# Mutating a minibinder against a ribonuclease P protein

The target was the ribonuclease P protein component from an unclassified Armatimonadota bacterium, possibly a single domain of it.

Target sequence: MLPSASRLKHKSGFAAVYAKGRSCATDLVVVYASRNRTSITRIGFSVSRKVGRAVERNRTKRVLREAMRRMLAELAGGYDLVVIARPPAANASFSDIRASLRTLLRRSGVLKGGRDS

Starting design: DYEELLELLVEFAREQGEPELAELIAEELSEMDFEFEVQEGEPTEEDIEQFFGAMFNFYKDQLKEQ

The two are predicted to dock like this:
Amino acid sequence: MLPSASRLKHKSGFAAVYAKGRSCATDLVVVYASRNRTSITRIGFSVSRKVGRAVERNRTKRVLREAMRRMLAELAGGYDLVVIARPPAANASFSDIRASLRTLLRRSGVLKGGRDS
Amino acid sequence: DYEELLELLVEFAREQGEPELAELIAEELSEMDFEFEVQEGEPTEEDIEQFFGAMFNFYKDQLKEQ
């Protein structure tokens, strides 16, 4: 069991997330975006057991992370992003996942410029 | 590391009077695999903690918007 002080610190951290976010989805992925109090965008990647077995989940998670890494320079700072694979993502190409992510990031207002022009 | 933070998140949900959310978190998130990225540098424990806070809010919104 963690010491009481550590448990309180973590719970205070959870409570410190004060901005309500919004989510959007394609058939492949979900993106939840909320403002944070820093100038740096943070990204968490999550893959449920419904996506498949451990090997398939790990591959899917790595694909999500790589697609987002390639877009880091295009992201506005100051967001917390939760990126979640939906079951069809396990069988999707990198290109399809990247396109879905870009669409959702644009829709969420996280991309710099927001549009291609 | 994630397992302990997840357990604390479940407790936090119960303390906030959200027993349905606590059950959702315990069931869905305990079976998930996570990775993290930050725009600059490497993710810290605080970054991961804040990610779990964002997950909490996401699932809370999902339950309330049904």

The 66-residue minibinder had three helices and one strand. Its strand, Asp33 to Val38, lay along the target's Arg42 to Val47, paired through backbone hydrogen bonds. The binder's first helix rested against the target's His10 and Phe14, and its third helix reached from the target's Arg42 across Val82 to Tyr32. However plausible, all structures and binding effects described here were computed, and none was measured.

## Candidate 1: Gln39Ala

Gln39Ala lowered computed binding. In the loop after the binder's strand, glutamine had packed against the target's Thr41 and hydrogen-bonded to the backbone of Thr41, Leu72 and Leu75. Alanine kept only the main-chain bond to Thr41, and the binder's Glu40 left the target's Ile40. New packing along the strand apparently could not replace the amide's bonds.

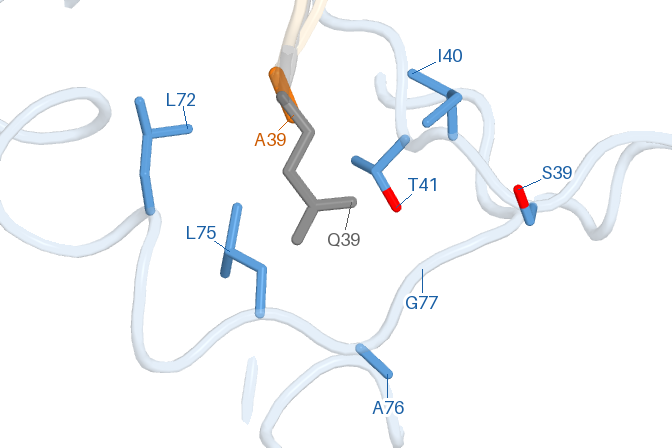
Gln39Ala near the target's Thr41, Leu72 and Leu75, with the old side chain gray, the new one orange and target residues blue. Dashes in these pictures mark polar contacts in a single prediction; only those that persist from model to model count as bonds in the text.

## Candidate 2: Asp47Glu

Asp47Glu brought a large predicted loss. Aspartate, in the binder's third helix, had packed against the target's Arg42 and formed a salt bridge with it. The variant could not be placed reliably on the target. Since the charge was unchanged, side-chain length may have mattered.

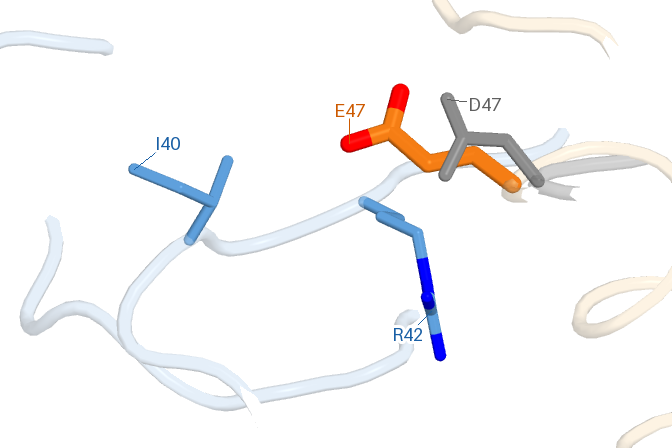
Asp47Glu laid onto the earlier design's pose, beside the target's Ile40 and Arg42.

## Candidate 3: Glu37Leu

With Glu37Leu, computed binding went up sharply. This strand glutamate had formed salt bridges with the target's Arg65 and Arg69 while lying against Phe45 and Leu72. Leucine gave up the bridges, kept the backbone pairing with the target's Ile43, and packed among Ile43, Phe45, Arg65, Met68, Arg69 and Leu72. Despite its arginines, the site seemed to be a hydrophobic pocket, better filled by leucine than by a carboxylate that is costly to strip of water. This candidate became the running best.

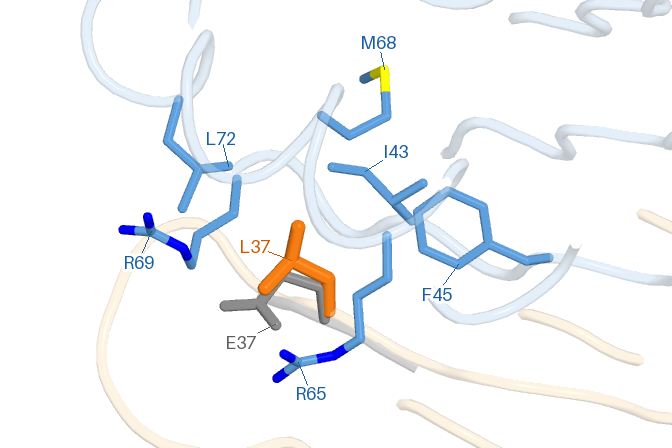
Glu37Leu among the target's Ile43, Phe45, Arg65, Met68, Arg69 and Leu72.

## Candidate 4: Gly53Thr

Gly53Thr left computed binding about level. The third-helix glycine had only grazed the target's Phe14 and Val17, and threonine found no lasting partner. The binder's Leu8 lost contact with the target's Arg7 at no evident cost. The mutation was not kept.

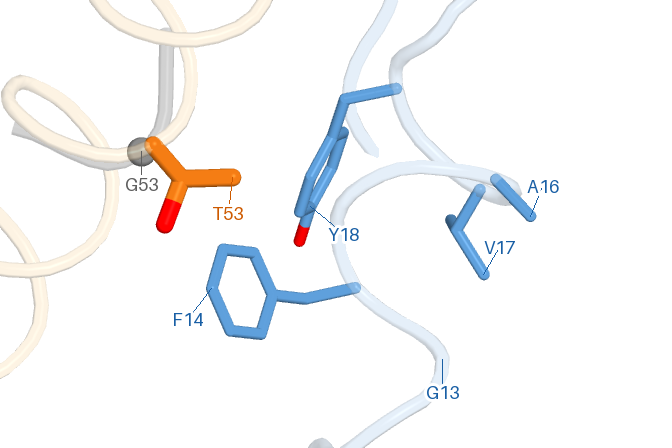
Gly53Thr near the target's Phe14 and Val17.

## Candidate 5: Phe34Leu/Asp61Val

The modelled interface deteriorated with Phe34Leu/Asp61Val. On the binder's strand, leucine packed against the target's Ser46 as phenylalanine had. In the third helix, valine removed a salt bridge to the target's Lys20 and made no stable contact instead. Either the lost bridge or the smaller strand residue could have been responsible, and both mutations were dropped.

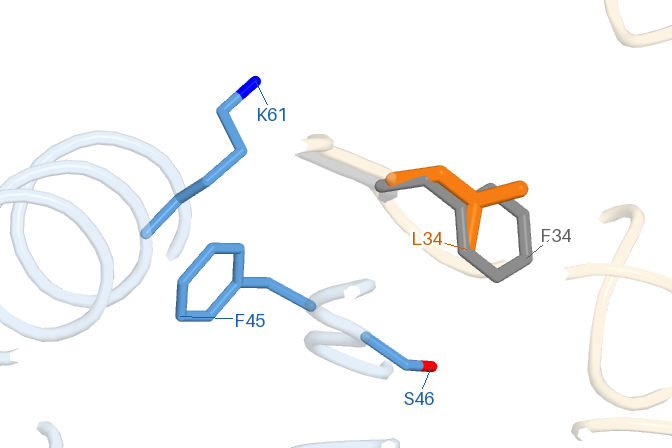
Phe34Leu beside the target's Phe45, Ser46 and Lys61.

## Candidate 6: Phe12Tyr/Phe58Val

Phe12Tyr/Phe58Val was predicted to be very harmful. In the running best, first-helix Phe12 lay against the target's Val17, whereas tyrosine met Lys11, Phe14 and Ala15. Third-helix Phe58 had covered the target's Ser23, Val30, Tyr32 and Ile84; valine reached only Tyr32, which the binder's Asn57 no longer touched. Uncovering this largely hydrophobic patch was a plausible cause, though the two mutations were not separated.

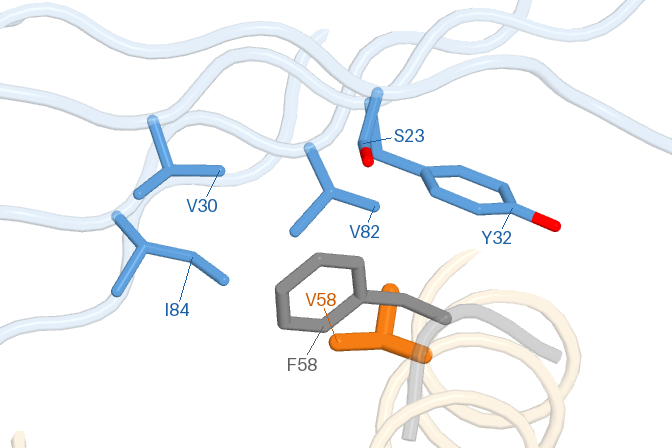
Phe58Val facing the target's Ser23, Val30, Tyr32 and Ile84.

## Candidate 7: Glu35Leu/Leu37His

Computed binding fell steeply with Glu35Leu/Leu37His. The binder's Glu35 had paired with the backbone of the target's Phe45 and formed a salt bridge with Arg65. In the variant, the strand slid by two residues: Leu35 paired with the target's Ile43 and took over much of Leu37's pocket, while His37 moved along to Thr41. The binder's Glu31 and Met32 lost their contacts with the target's Arg49 and Val47, respectively. The pocket seemed to attract whichever leucine was available, at the expense of the original alignment.

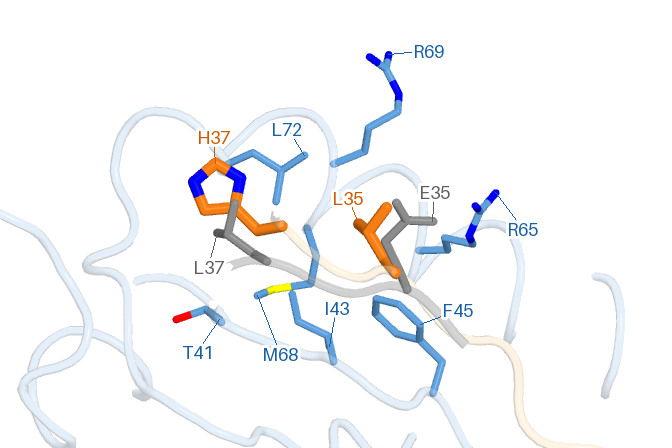
Glu35Leu/Leu37His with the old binder laid onto the new pose, near the target's Thr41, Ile43, Phe45 and Leu72.

## Candidate 8: Phe58Tyr

Phe58Tyr was predicted to be harmless, with no clear gain. Tyrosine covered the same target residues as phenylalanine, Ser23, Val30, Tyr32 and Ile84, suggesting that the patch accepted either ring. The binder's Lys64 also came near the target's like-charged Lys20. The running best kept phenylalanine.

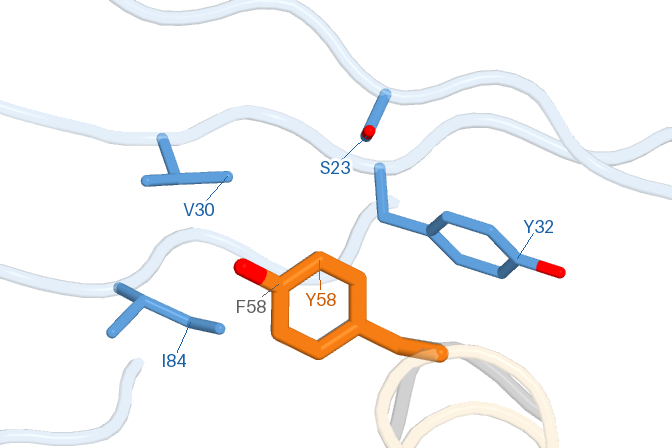
Phe58Tyr against the target's Ser23, Val30, Tyr32 and Ile84.

## Candidate 9: Leu9Asn/Glu49Asp

A large predicted loss followed Leu9Asn/Glu49Asp. First-helix Leu9 had packed against the target's Phe14, a contact that asparagine did not maintain. In the third helix, Glu49 had touched the target's Gly13, while aspartate formed a salt bridge with Arg7. Losing a hydrophobic contact, and perhaps some helix stability, may have outweighed the new bridge, but neither mutation was tested alone.

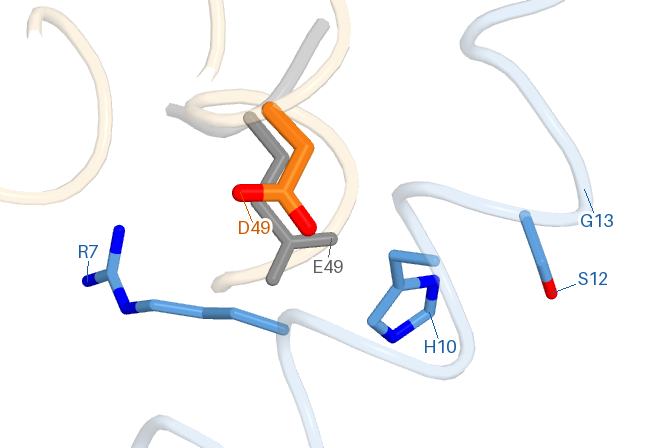
Glu49Asp near the target's Arg7, His10 and Gly13.

## Candidate 10: Phe12Glu/Phe51Leu

The modelled interface improved with Phe12Glu/Phe51Leu. Glu12 retained the contact with the target's Val17 and added a hydrogen bond to Tyr18. In the third helix, Phe51 had rested on the target's Gly44 and Val82; leucine sat against Arg42, Ile43, Gly44 and Asp80, and the binder's Met55 now reached Gly44 too. The new polar bond, a closer fit against the target's sheet, or both could explain the gain. The pair joined Leu37 in the running best.

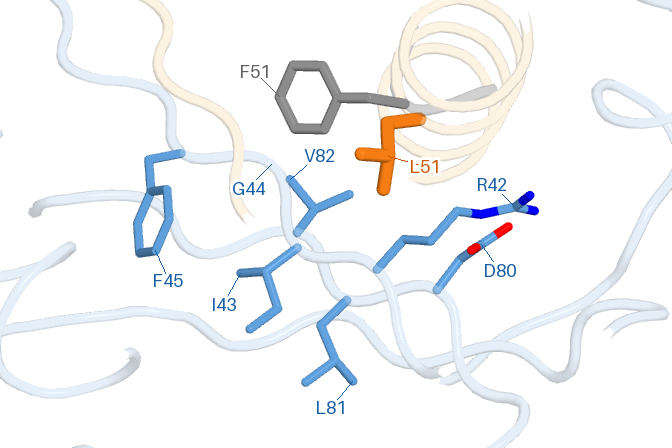
Phe51Leu near the target's Arg42, Ile43, Gly44, Asp80 and Val82.

## Candidate 11: Glu35Asp

Glu35Asp made no appreciable difference to computed binding. The shorter acid preserved the strand's pairing with the target's Phe45, the packing against Phe45, Lys61 and Arg65, and the salt bridge to Arg65. Either length appeared to serve, and glutamate stayed.

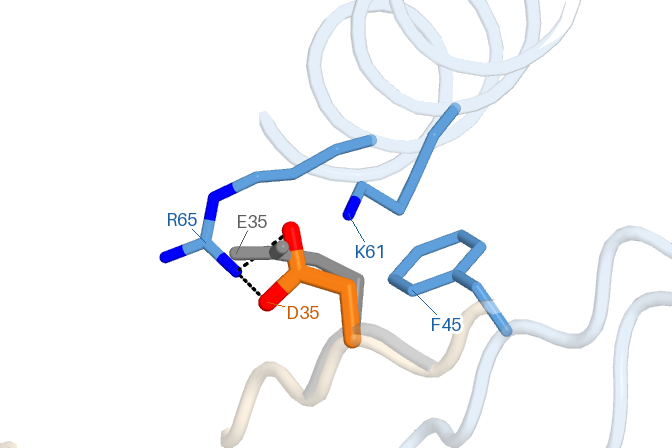
Glu35Asp beside the target's Phe45, Lys61 and Arg65.

## Candidate 12: Lys60Arg

Lys60Arg was predicted to be neutral. The third-helix lysine had no persistent target contact, whereas arginine hydrogen-bonded to the backbone of the target's Val17. Such a bond from a flexible side chain may barely repay the cost of holding it still. The mutation was not carried forward.

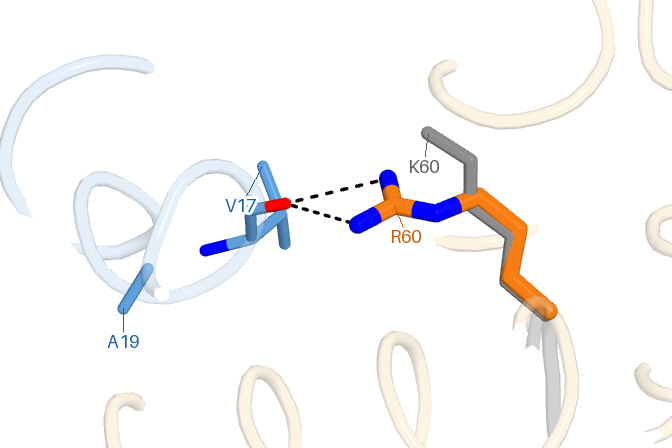
Lys60Arg near the target's Val17 and Ala19.

## Candidate 13: Glu35Asp/Lys60Arg

Together, Glu35Asp/Lys60Arg again left computed binding essentially unchanged. Asp35 held glutamate's salt bridge to the target's Arg65, and Arg60 added its bond to the backbone of the target's Val17. Each behaved as it had alone, and the running best stood.

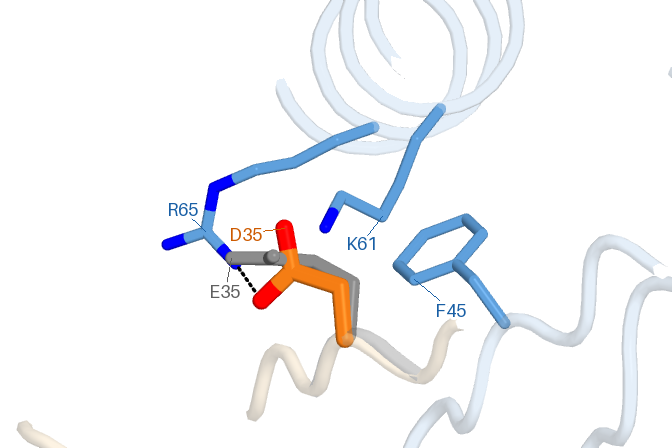
Glu35Asp, from the double mutant, with the target's Phe45, Lys61 and Arg65.

## Candidate 14: Asp47Pro

Asp47Pro was expected to hurt badly. It removed the acid that paired with the target's Arg42, and no dependable pose emerged. Proline might also have distorted the third helix, but glutamate had fared similarly, so the shared explanation seemed to be a need for aspartate's particular geometry.

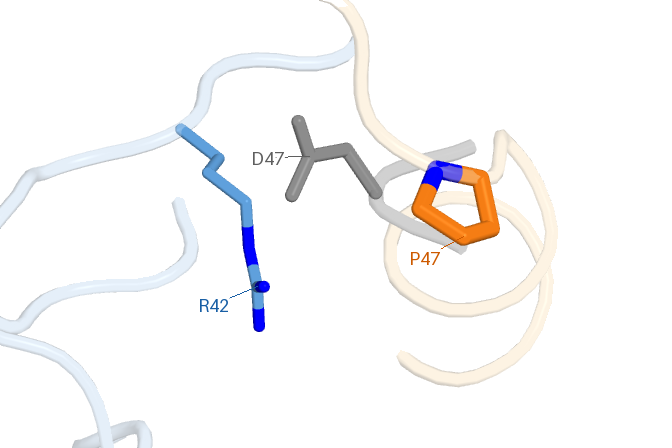
Asp47Pro laid onto the earlier design's pose, next to the target's Arg42.

## Candidate 15: Met32Leu

Computed binding went down with Met32Leu. Just before the binder's strand, methionine had packed against the target's Val47 and Ser48. Leucine only brushed Ser46 and Val47, and the binder's Phe34 lost its contact with the target's Ser46. The branched side chain probably fitted less well than the longer, flexible one, so methionine stayed.

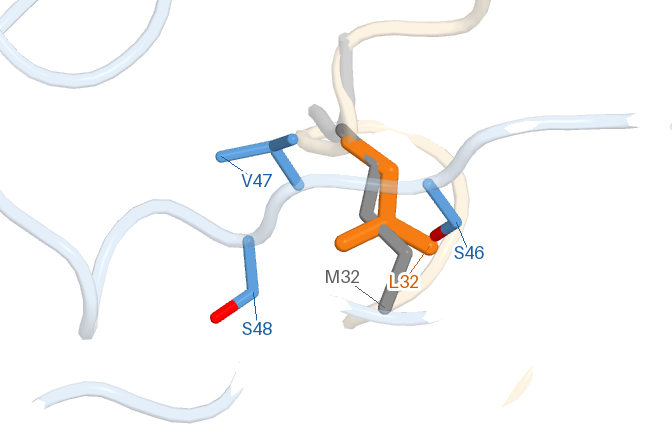
Met32Leu beside the target's Ser46, Val47 and Ser48.

## Candidate 16: Glu49Ser

Glu49Ser gave neither a predicted gain nor a loss. In the running best, this third-helix glutamate no longer had a regular target partner, and serine just skimmed the target's Gly13 and Phe14. This tolerance hinted that Leu9Asn had driven the loss in candidate 9, although the background and the replacement differed. Serine was not adopted.

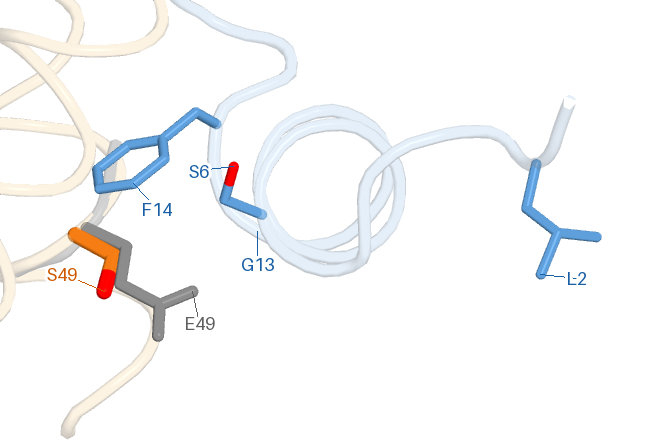
Glu49Ser near the target's Gly13 and Phe14.

## Candidate 17: Phe36Gln

Phe36Gln caused a large drop in computed binding. The strand phenylalanine had lain over the target's Gly44, and the glutamine variant had no trustworthy placement. Glycine leaves room on a sheet that an aromatic ring can fill, and the ring may also have supported the binder's own core. The mutation was discarded.

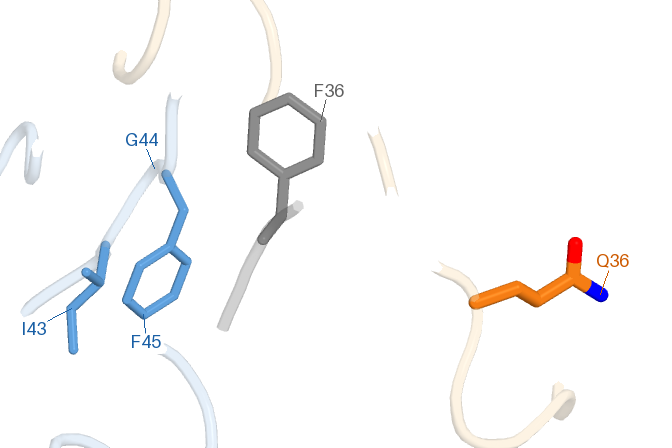
Phe36Gln laid onto the earlier design's pose, by the target's Ile43, Gly44 and Phe45.

## The final design

Candidate 10 was best overall, carrying Phe12Glu/Glu37Leu/Phe51Leu. It showed a large predicted gain over the start, with a confidently modelled interface.

Final sequence: DYEELLELLVEEAREQGEPELAELIAEELSEMDFEFLVQEGEPTEEDIEQLFGAMFNFYKDQLKEQ

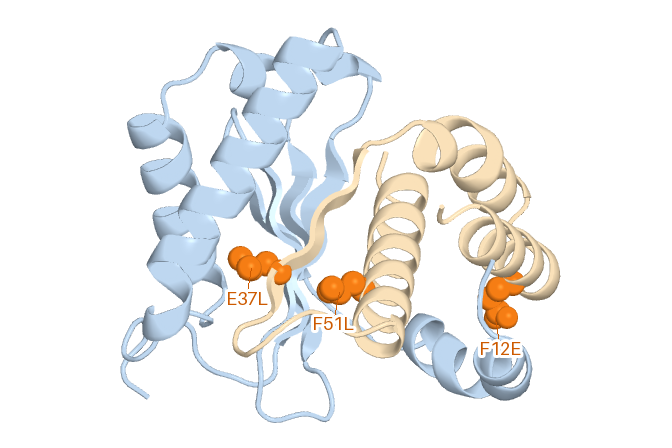
The final complex, with the target pale blue, the binder pale orange and the side chains that differ from the start as orange spheres.

## What this target wants from a binder

The predictions favored a strand paired with the target's Ile43, Phe45 and Val47, with binder Leu37 filling the pocket beside the target's Met68 and Leu72. Around it, they favored binder Met32, Phe36 over the target's Gly44, either acid at 35 facing the target's Arg65, Gln39 bonded to the target's backbone, and aspartate specifically at 47 against the target's Arg42.

On the binder's helices, either aromatic tried at 58 suited the patch around the target's Tyr32, and Glu12 with Leu51 was favored as a pair. Support for Leu9, Phe34 and Asp61 came only from double mutants. Binder positions 49, 53 and 60 tolerated the single mutations tried.

The predictions argued against putting an acid into the hydrophobic pocket merely because arginines lined it, against trading well-packed side chains for smaller or polar ones without a new fit, and against moving the strand's leucine so that the pairing slipped.